A tyrosine on a β-strand lay in the middle of the site on the target, an HPr domain-containing protein from Bacillaceae. Around it were two isoleucines, a second tyrosine and several charged side chains. The binder was a nanobody that met this surface with its CDR loops, while its framework rested against the target's C-terminal stretch.

Target sequence: MKEIMSANVIILNKFNMKKMLEIYQTAKQFKGSTYLYCRHRAVDAENLPKLVSFLLTLESGSMVKIIAEGEDVSKHLDGIQSICTSDISLMQKSKKHFLNTSETFQI

Starting nanobody: QVQLVESGGGLVQAGGSLRLSCAASGISNLPVAYAWYRQDPGKQRALVARISSKGSTDYDDSVKGRFTISRDNAKNTVHLQMNSLKPEDTAVYYCNAYVLVRDRNYWGQGTQVTVSS

The predicted pose of the binder on its target:
Amino acid sequence: MKEIMSANVIILNKFNMKKMLEIYQTAKQFKGSTYLYCRHRAVDAENLPKLVSFLLTLESGSMVKIIAEGEDVSKHLDGIQSICTSDISLMQKSKKHFLNTSETFQI
Amino acid sequence: QVQLVESGGGLVQAGGSLRLSCAASGISNLPVAYAWYRQDPGKQRALVARISSKGSTDYDDSVKGRFTISRDNAKNTVHLQMNSLKPEDTAVYYCNAYVLVRDRNYWGQGTQVTVSS
Repeated sequence: MKEIMSANVIILNKFNMKKMLEIYQTAKQFKGSTYLYCRHRAVDAENLPKLVSFLLTLESGSMVKIIAEGEDVSKHLDGIQSICTSDISLMQKSKKHFLNTSETFQI
Repeated sequence: QVQLVESGGGLVQAGGSLRLSCAASGISNLPVAYAWYRQDPGKQRALVARISSKGSTDYDDSVKGRFTISRDNAKNTVHLQMNSLKPEDTAVYYCNAYVLVRDRNYWGQGTQVTVSS
């Protein structure tokens, strides 16, 4: 069953290129989608040039939303947190979104 | 302001086909997952088919092999091709769009599908 989970983080330090590449590879290996979002800009973490450009423009104090769509999204977000432990605030995960249960509309 | 407009419903004989379309306006270049739901009188809406932001699909068991969901990102449209229709497929069908980065669902007004014996 596909799930959607997001996490809000505050950027504490600039990422080095090694960490940017690790985020990219983690997203490439994930069975699903990973997006980062800040100030009305969204980037697909599987697009390396755009991911690097997005991350390089982040300043300390920026709030970034990380969104995962797929299976085992909580574990996937934990993996991203482990790469960035010293560079972000503690990842504050948001609610999961299940397309077939939480989106039922009553008339 | 996001709007979803369904079309393509109608009356069809059993065994026939219909193609539902949903045009989404007001969605920029953000990642979107689409779905089709059905609603029977007096019941909650039920998932029929869904398509992820990257095109992965999933179907209710009752429609597998007969229905196909597809999307056209250039036109911000989603479609449901309904083949081999049965009287039990009769329902109001709703288009749903979930904008991932905004954690927001949007719904259409619904389109009636009626399958006669």

All structures and effects on binding came from calculation, with nothing measured. Each trial modified the best design so far, called the parent. Changes always refer to the binder, and numbering runs sequentially along each chain rather than by an antibody scheme.

Trial 1 made L100E in CDR3, where the leucine lay against target I4, Y35, I67 and E69. Predicted binding was far weaker. The variant could not be placed reliably, probably because a carboxylate suits neither a largely nonpolar patch nor the neighboring target E69.

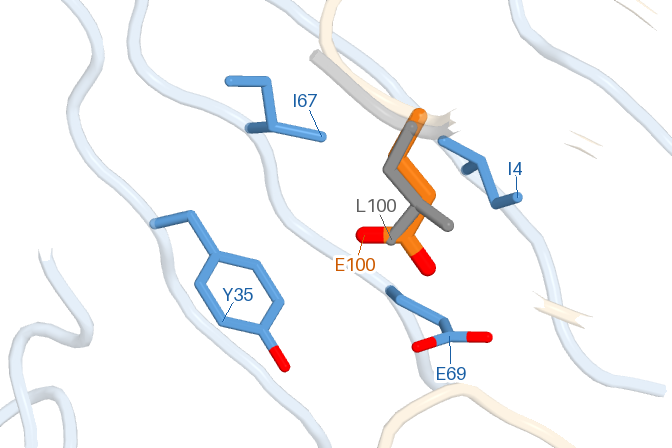
L100E laid onto the parent's pose, with the old side chain gray, the new one orange, and target I4, Y35, I67 and E69 blue. These views use one predicted model apiece and draw its polar contacts as dashes; the text goes by what most predictions agree on, which may be fewer bonds.

Trial 2 tested S53D in CDR2, whose serine hydrogen-bonded to target Y35 and E69. The calculation strongly disfavored it. No dependable pose emerged; aspartate presumably replaced a hydrogen-bond donor with a charge that repelled target E69.

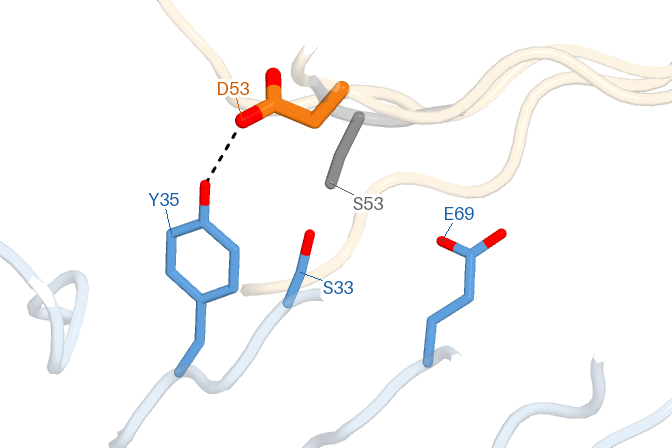
S53D beside target S33, Y35 and E69.

Trial 3 introduced L30Y in CDR1, where leucine only grazed target Y37. The predicted effect was positive, and the variant became the parent. In a shifted pose, the tyrosine packed against target Y37 and A42 and hydrogen-bonded to the backbone of target H40. Its longer reach and polar tip likely explained the gain.

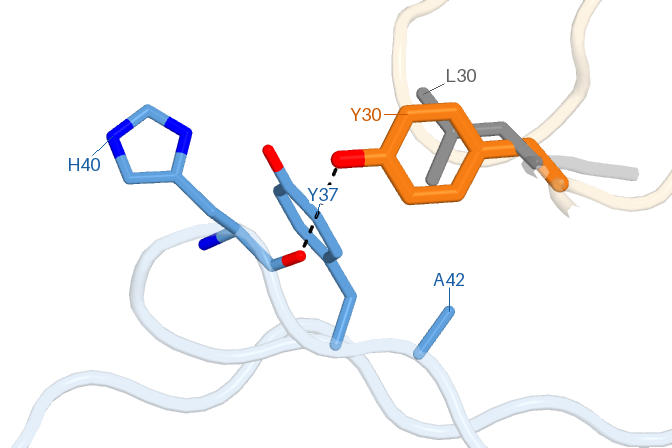
L30Y with target Y37, H40 and A42.

Trial 4 combined S52Y+S53E+Y98W+L100Y. In CDR2, S52 brushed target E69 and S53 bonded to target Y35 and E69; in CDR3, Y98 touched target I4 and F98, and L100 covered target Y35, I67 and E69. The set was predicted to be highly deleterious. It gave no reliable pose. An acid at 53 was again a suspect, though no change was isolated.

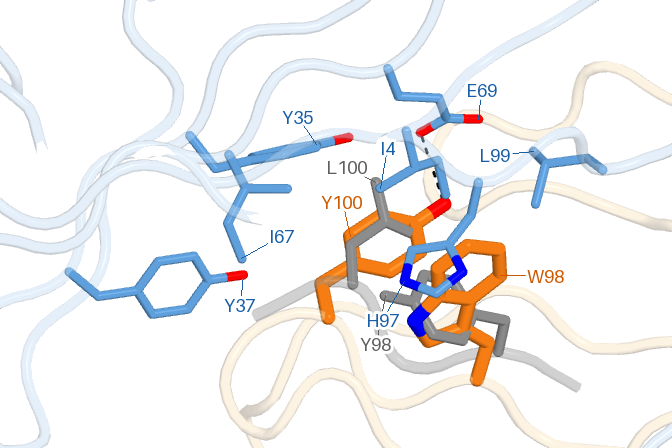
L100Y and Y98W among target I4, Y35, I67, E69 and H97.

Trial 5 made N105S, at a CDR3 position without lasting target contact. It was predicted to improve binding and was carried forward. Serine found no steady partner either, but the pose moved: framework Q44 reached target Q106, and binder R50 traded target F98 for L99. Local contacts did not explain the benefit.

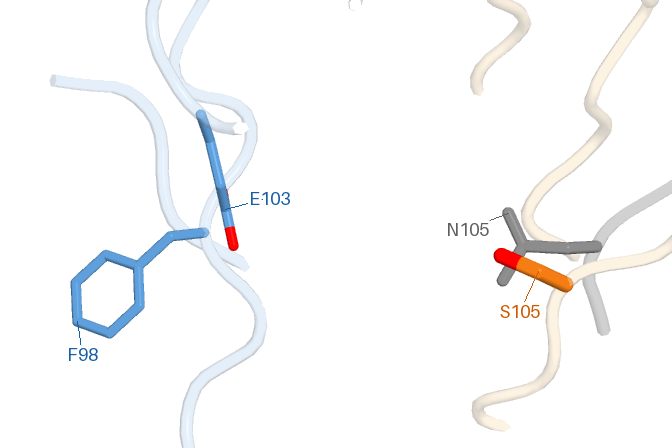
N105S shown with target F98 and E103.

Trial 6 tried Y30H, replacing the ring that met target Y37 and the H40 backbone. The predicted effect was strongly negative. Histidine hardly reached these residues, and several contacts with the target's C-terminal stretch disappeared. The smaller ring was probably too short to stand in for tyrosine.

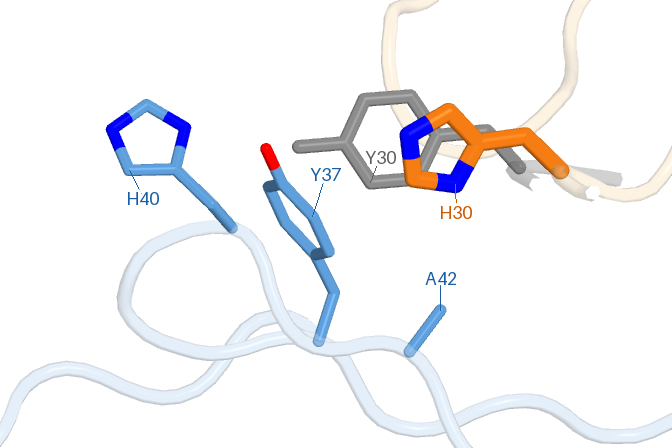
Y30H with target Y37, H40 and A42.

Trial 7 joined Y30A+S56N+Y59G+D103E. Y30 engaged target Y37 and H40, CDR2 residues S56 and Y59 skimmed target K2 and T101 respectively, and D103 in CDR3 bonded to target S6 and K65. Predicted binding was much weaker. No trustworthy pose was found; removing the ring at 30 was one plausible cause.

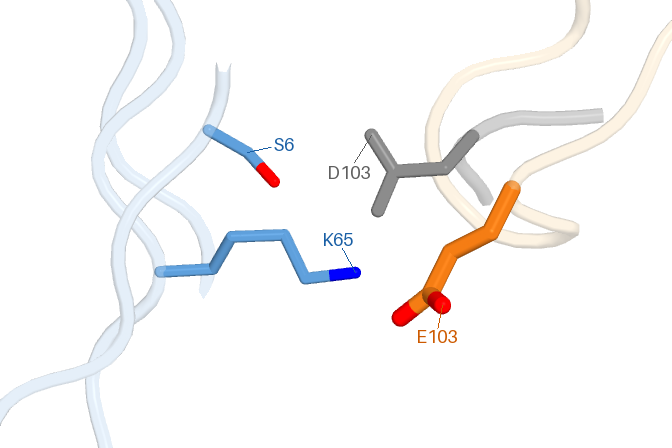
D103E laid onto the parent's pose, near target S6 and K65.

Trial 8 applied the reversion Y30L to the tyrosine contacting target Y37 and H40. It was predicted to impair binding. Leucine made only glancing contact with target Y37, and binder D103 lost its bonds to target S6 and K65. The tyrosine may therefore also have steadied the wider pose.

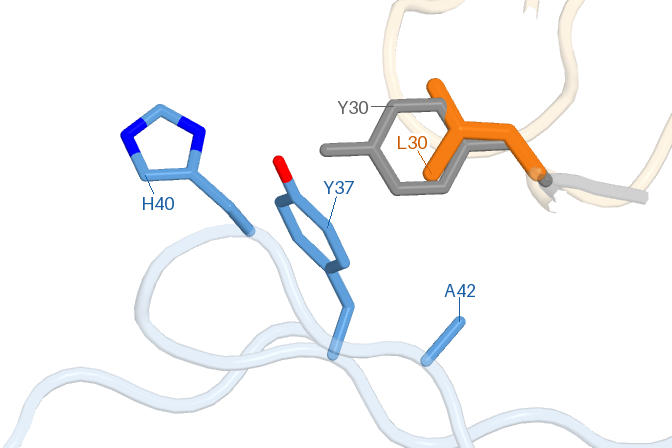
Y30L near target Y37, H40 and A42.

Trial 9 placed S56D where serine lightly touched target K2. The change was predicted to be neutral and was not kept. Aspartate stayed just as loosely associated, suggesting that a nearby opposite charge offered little without a salt bridge.

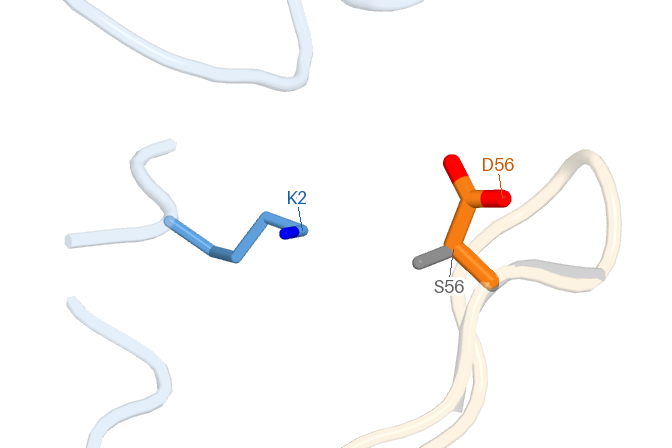
S56D beside target K2.

Trial 10 combined S52Y+S56D+R102Y+D103E. The serines grazed target E69 and K2 respectively, R102 in CDR3 had no stable partner, and D103 bonded to target S6 and K65. The calculation favored this set, which became the parent. The pose shifted, and Y52 packed against target K2 and E69 while hydrogen-bonding to the K2 backbone. D56 now formed a salt bridge with that lysine. Binder E103 kept the aspartate's bonds and added packing against target K65, Y102 brushed target Y37, and Y98 gained a hydrogen bond to target H97. Y52 may have positioned the lysine for D56, but the credit could not be divided.

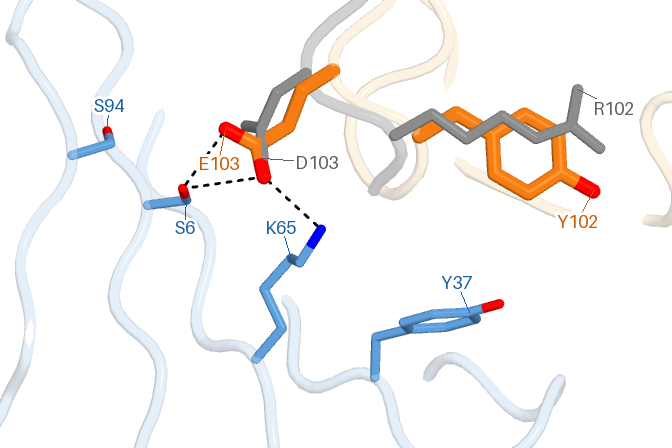
D103E and R102Y with target S6, Y37, K65 and S94.

Trial 11 made L100G, removing the side chain seated on target Y35, I67 and E69. A large negative effect was predicted. Glycine scarcely touched target I4 and I67, and binder Y30 lost target H40 and A42. The nonpolar center was probably left unfilled.

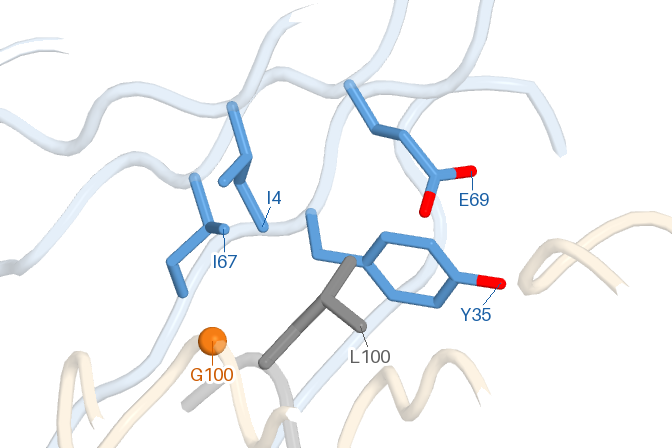
L100G over target I4, Y35, I67 and E69.

Trial 12 put L100F on the same patch of target Y35, I67 and E69. Predicted binding was far weaker. Phenylalanine reached all three plus target I4, yet binder Y52, Y98 and V101 lost hydrogen bonds. The bulkier ring likely disturbed the surrounding fit, so hydrophobicity alone seemed insufficient.

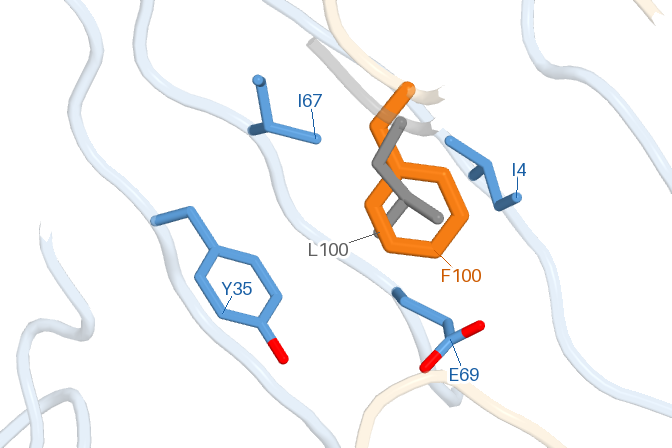
L100F over target I4, Y35, I67 and E69.

Trial 13 tested P31W+R50I+K54S+D58Y. P31 in CDR1 rested on target Y35. In CDR2, R50 hydrogen-bonded to target L99 and N100, K54 formed salt bridges with target D44 and E46, and D58 skimmed target M1, K2 and N100. The combination was disfavored by the calculation. W31 spread across target Y35 and A42 to D44, I50 and Y58 met target M1, and S54 bonded to target K2 and E69. The added packing apparently did not repay the lost polar bonds and the loosening of binder Y30.

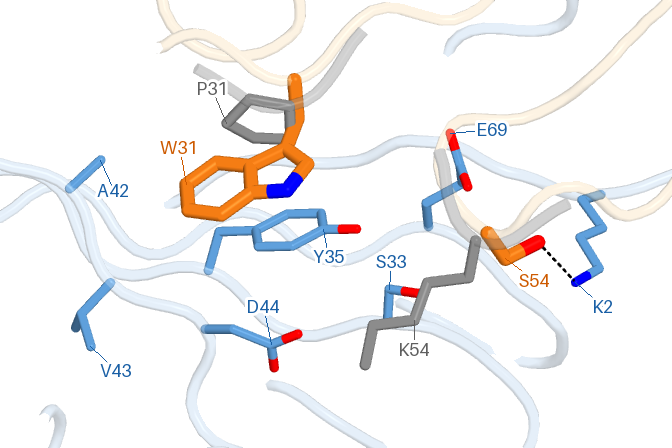
K54S and P31W among target K2, Y35, A42, D44 and E69.

Trial 14 made N29G+Y30L+Y52S+D56T. N29 in CDR1 had no regular partner, Y30 lay on target Y37, H40 and A42, and Y52 and D56 held target K2. These changes were predicted to impair binding severely. T56 still packed against the lysine, but the other new residues made only marginal contact. Losing both rings and the salt bridge was the likely cost.

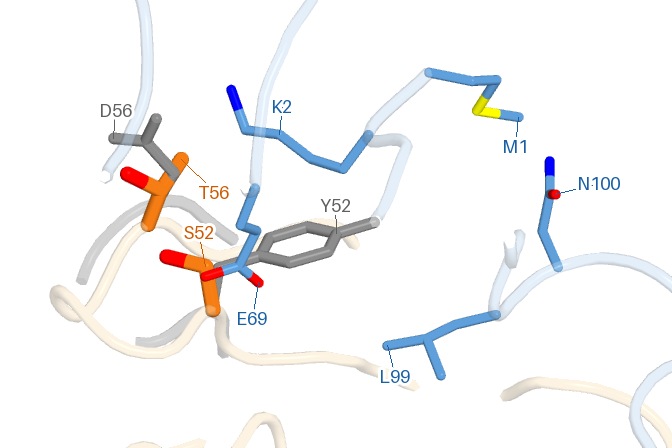
Y52S and D56T near target M1, K2 and E69.

Trial 15 brought together P31V+Y52N+D58E+V101I. P31 touched target Y35, Y52 engaged target K2 and E69, and D58 grazed the target's N-terminus. V101 in CDR3 packed against target Y37 and I67, its backbone bonding to target K65. The calculation heavily disfavored the variant. Without a credible pose, the cause remained unclear.

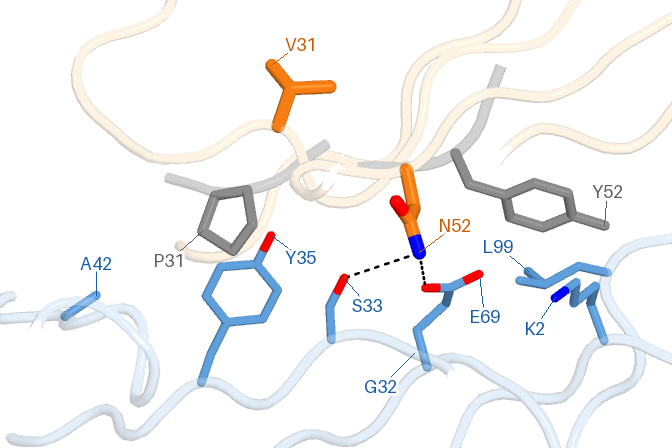
Y52N and P31V with target K2, Y35, A42 and E69.

Trial 16 tried Y30S+Y52E+V101Y+S105R. Y30 and V101 flanked target Y37, Y52 lay against target K2 and E69, and S105 had no steady contact. The predicted effect was sharply negative. S30 disengaged, Y101 packed against target Y37, A42 and I67, and salt bridges formed from E52 to target K2 and from R105 to target E103. However, E52 also sat near target E69, and that repulsion, with the missing ring at 30, plausibly outweighed the gains.

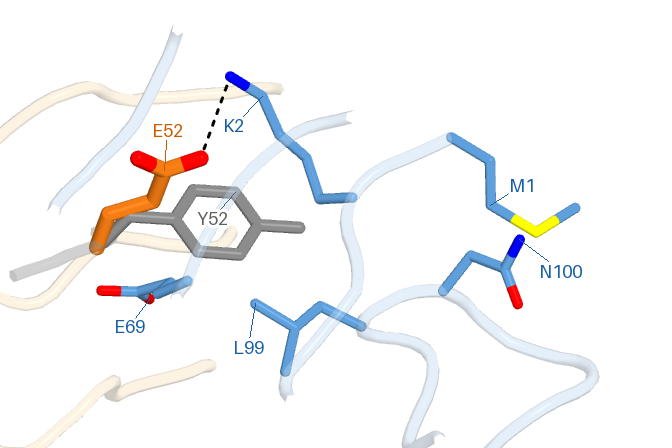
Y52E near target M1, K2 and E69.

Trial 17 made S53G at the serine bonded to target Y35 and E69. It was predicted to be very deleterious. Glycine kept only faint contact with target E69, and binder Y52 lost its bond to the target K2 backbone. The serine hydroxyl probably anchored this part of CDR2.

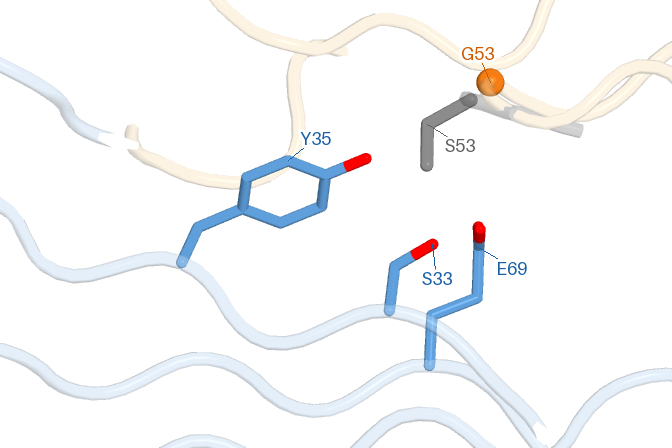
S53G beside target S33, Y35 and E69.

Trial 18 tested S53T at the same partner of target Y35 and E69. Predicted binding was essentially unchanged, and the parent stayed. Threonine preserved the hydrogen bonds and added one to target S33, while binder L100 and V101 lost some packing. The effects may have canceled, with the small hydroxyl-bearing side chain being what mattered.

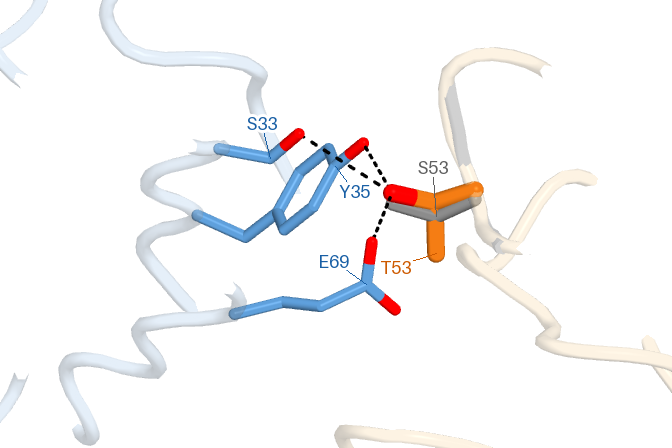
S53T beside target S33, Y35 and E69.

Trial 19 combined S28G+Y30L+Y52S+D56G. S28 in CDR1 lacked a lasting contact, Y30 met target Y37, H40 and A42, and Y52 and D56 shared target K2. Predicted binding was weaker. Neither glycine engaged the target, L30 and S52 only brushed it, and binder Y98 lost target H97 and L99. The missing tyrosines and salt bridge were again the likely cause, although the contacts did not explain why the penalty was milder than in trial 14.

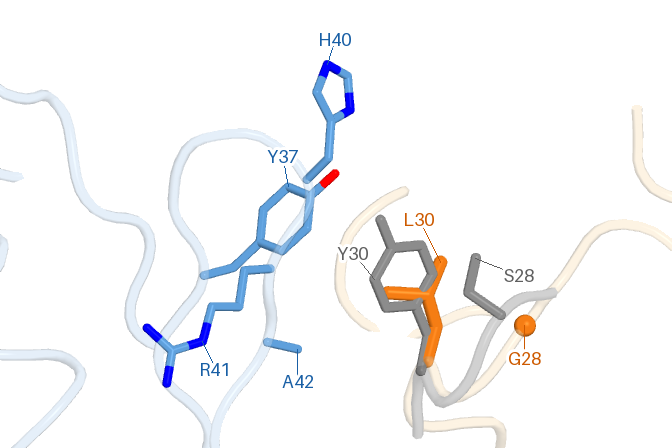
Y30L and S28G with target Y37, H40, R41 and A42.

The best design was that of trial 10, carrying L30Y+S52Y+S56D+R102Y+D103E+N105S. Its predicted binding was far stronger than that of the starting nanobody, and its interface was modelled with confidence.

Final sequence: QVQLVESGGGLVQAGGSLRLSCAASGISNYPVAYAWYRQDPGKQRALVARIYSKGDTDYDDSVKGRFTISRDNAKNTVHLQMNSLKPEDTAVYYCNAYVLVYERSYWGQGTQVTVSS

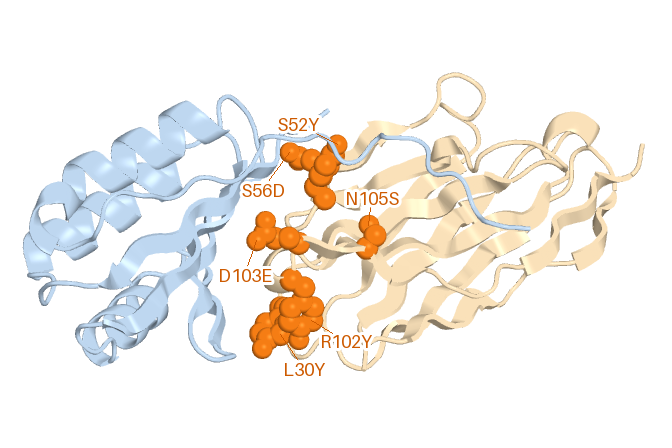
The final complex, with the target pale blue, the binder pale orange and side chains that differ from the start as orange spheres.

Overall, the predictions favored leucine at binder position 100, fitted over target Y35 and I67, and serine or threonine at 53 to hydrogen-bond with target Y35 and E69. At 30 they preferred tyrosine, long enough to reach the target H40 backbone. Y52 and D56 around target K2, and binder E103 against target S6 and K65, were favored as part of a group. The best model also retained salt bridges from K54 to target D44 and E46, V101 against target Y37 and I67, and R50 and the framework along the target's C-terminal stretch. The calculations argued against acids close to target E69, glycine or an aromatic ring at 100, loss of the hydroxyl at 53, and shorter side chains at 30.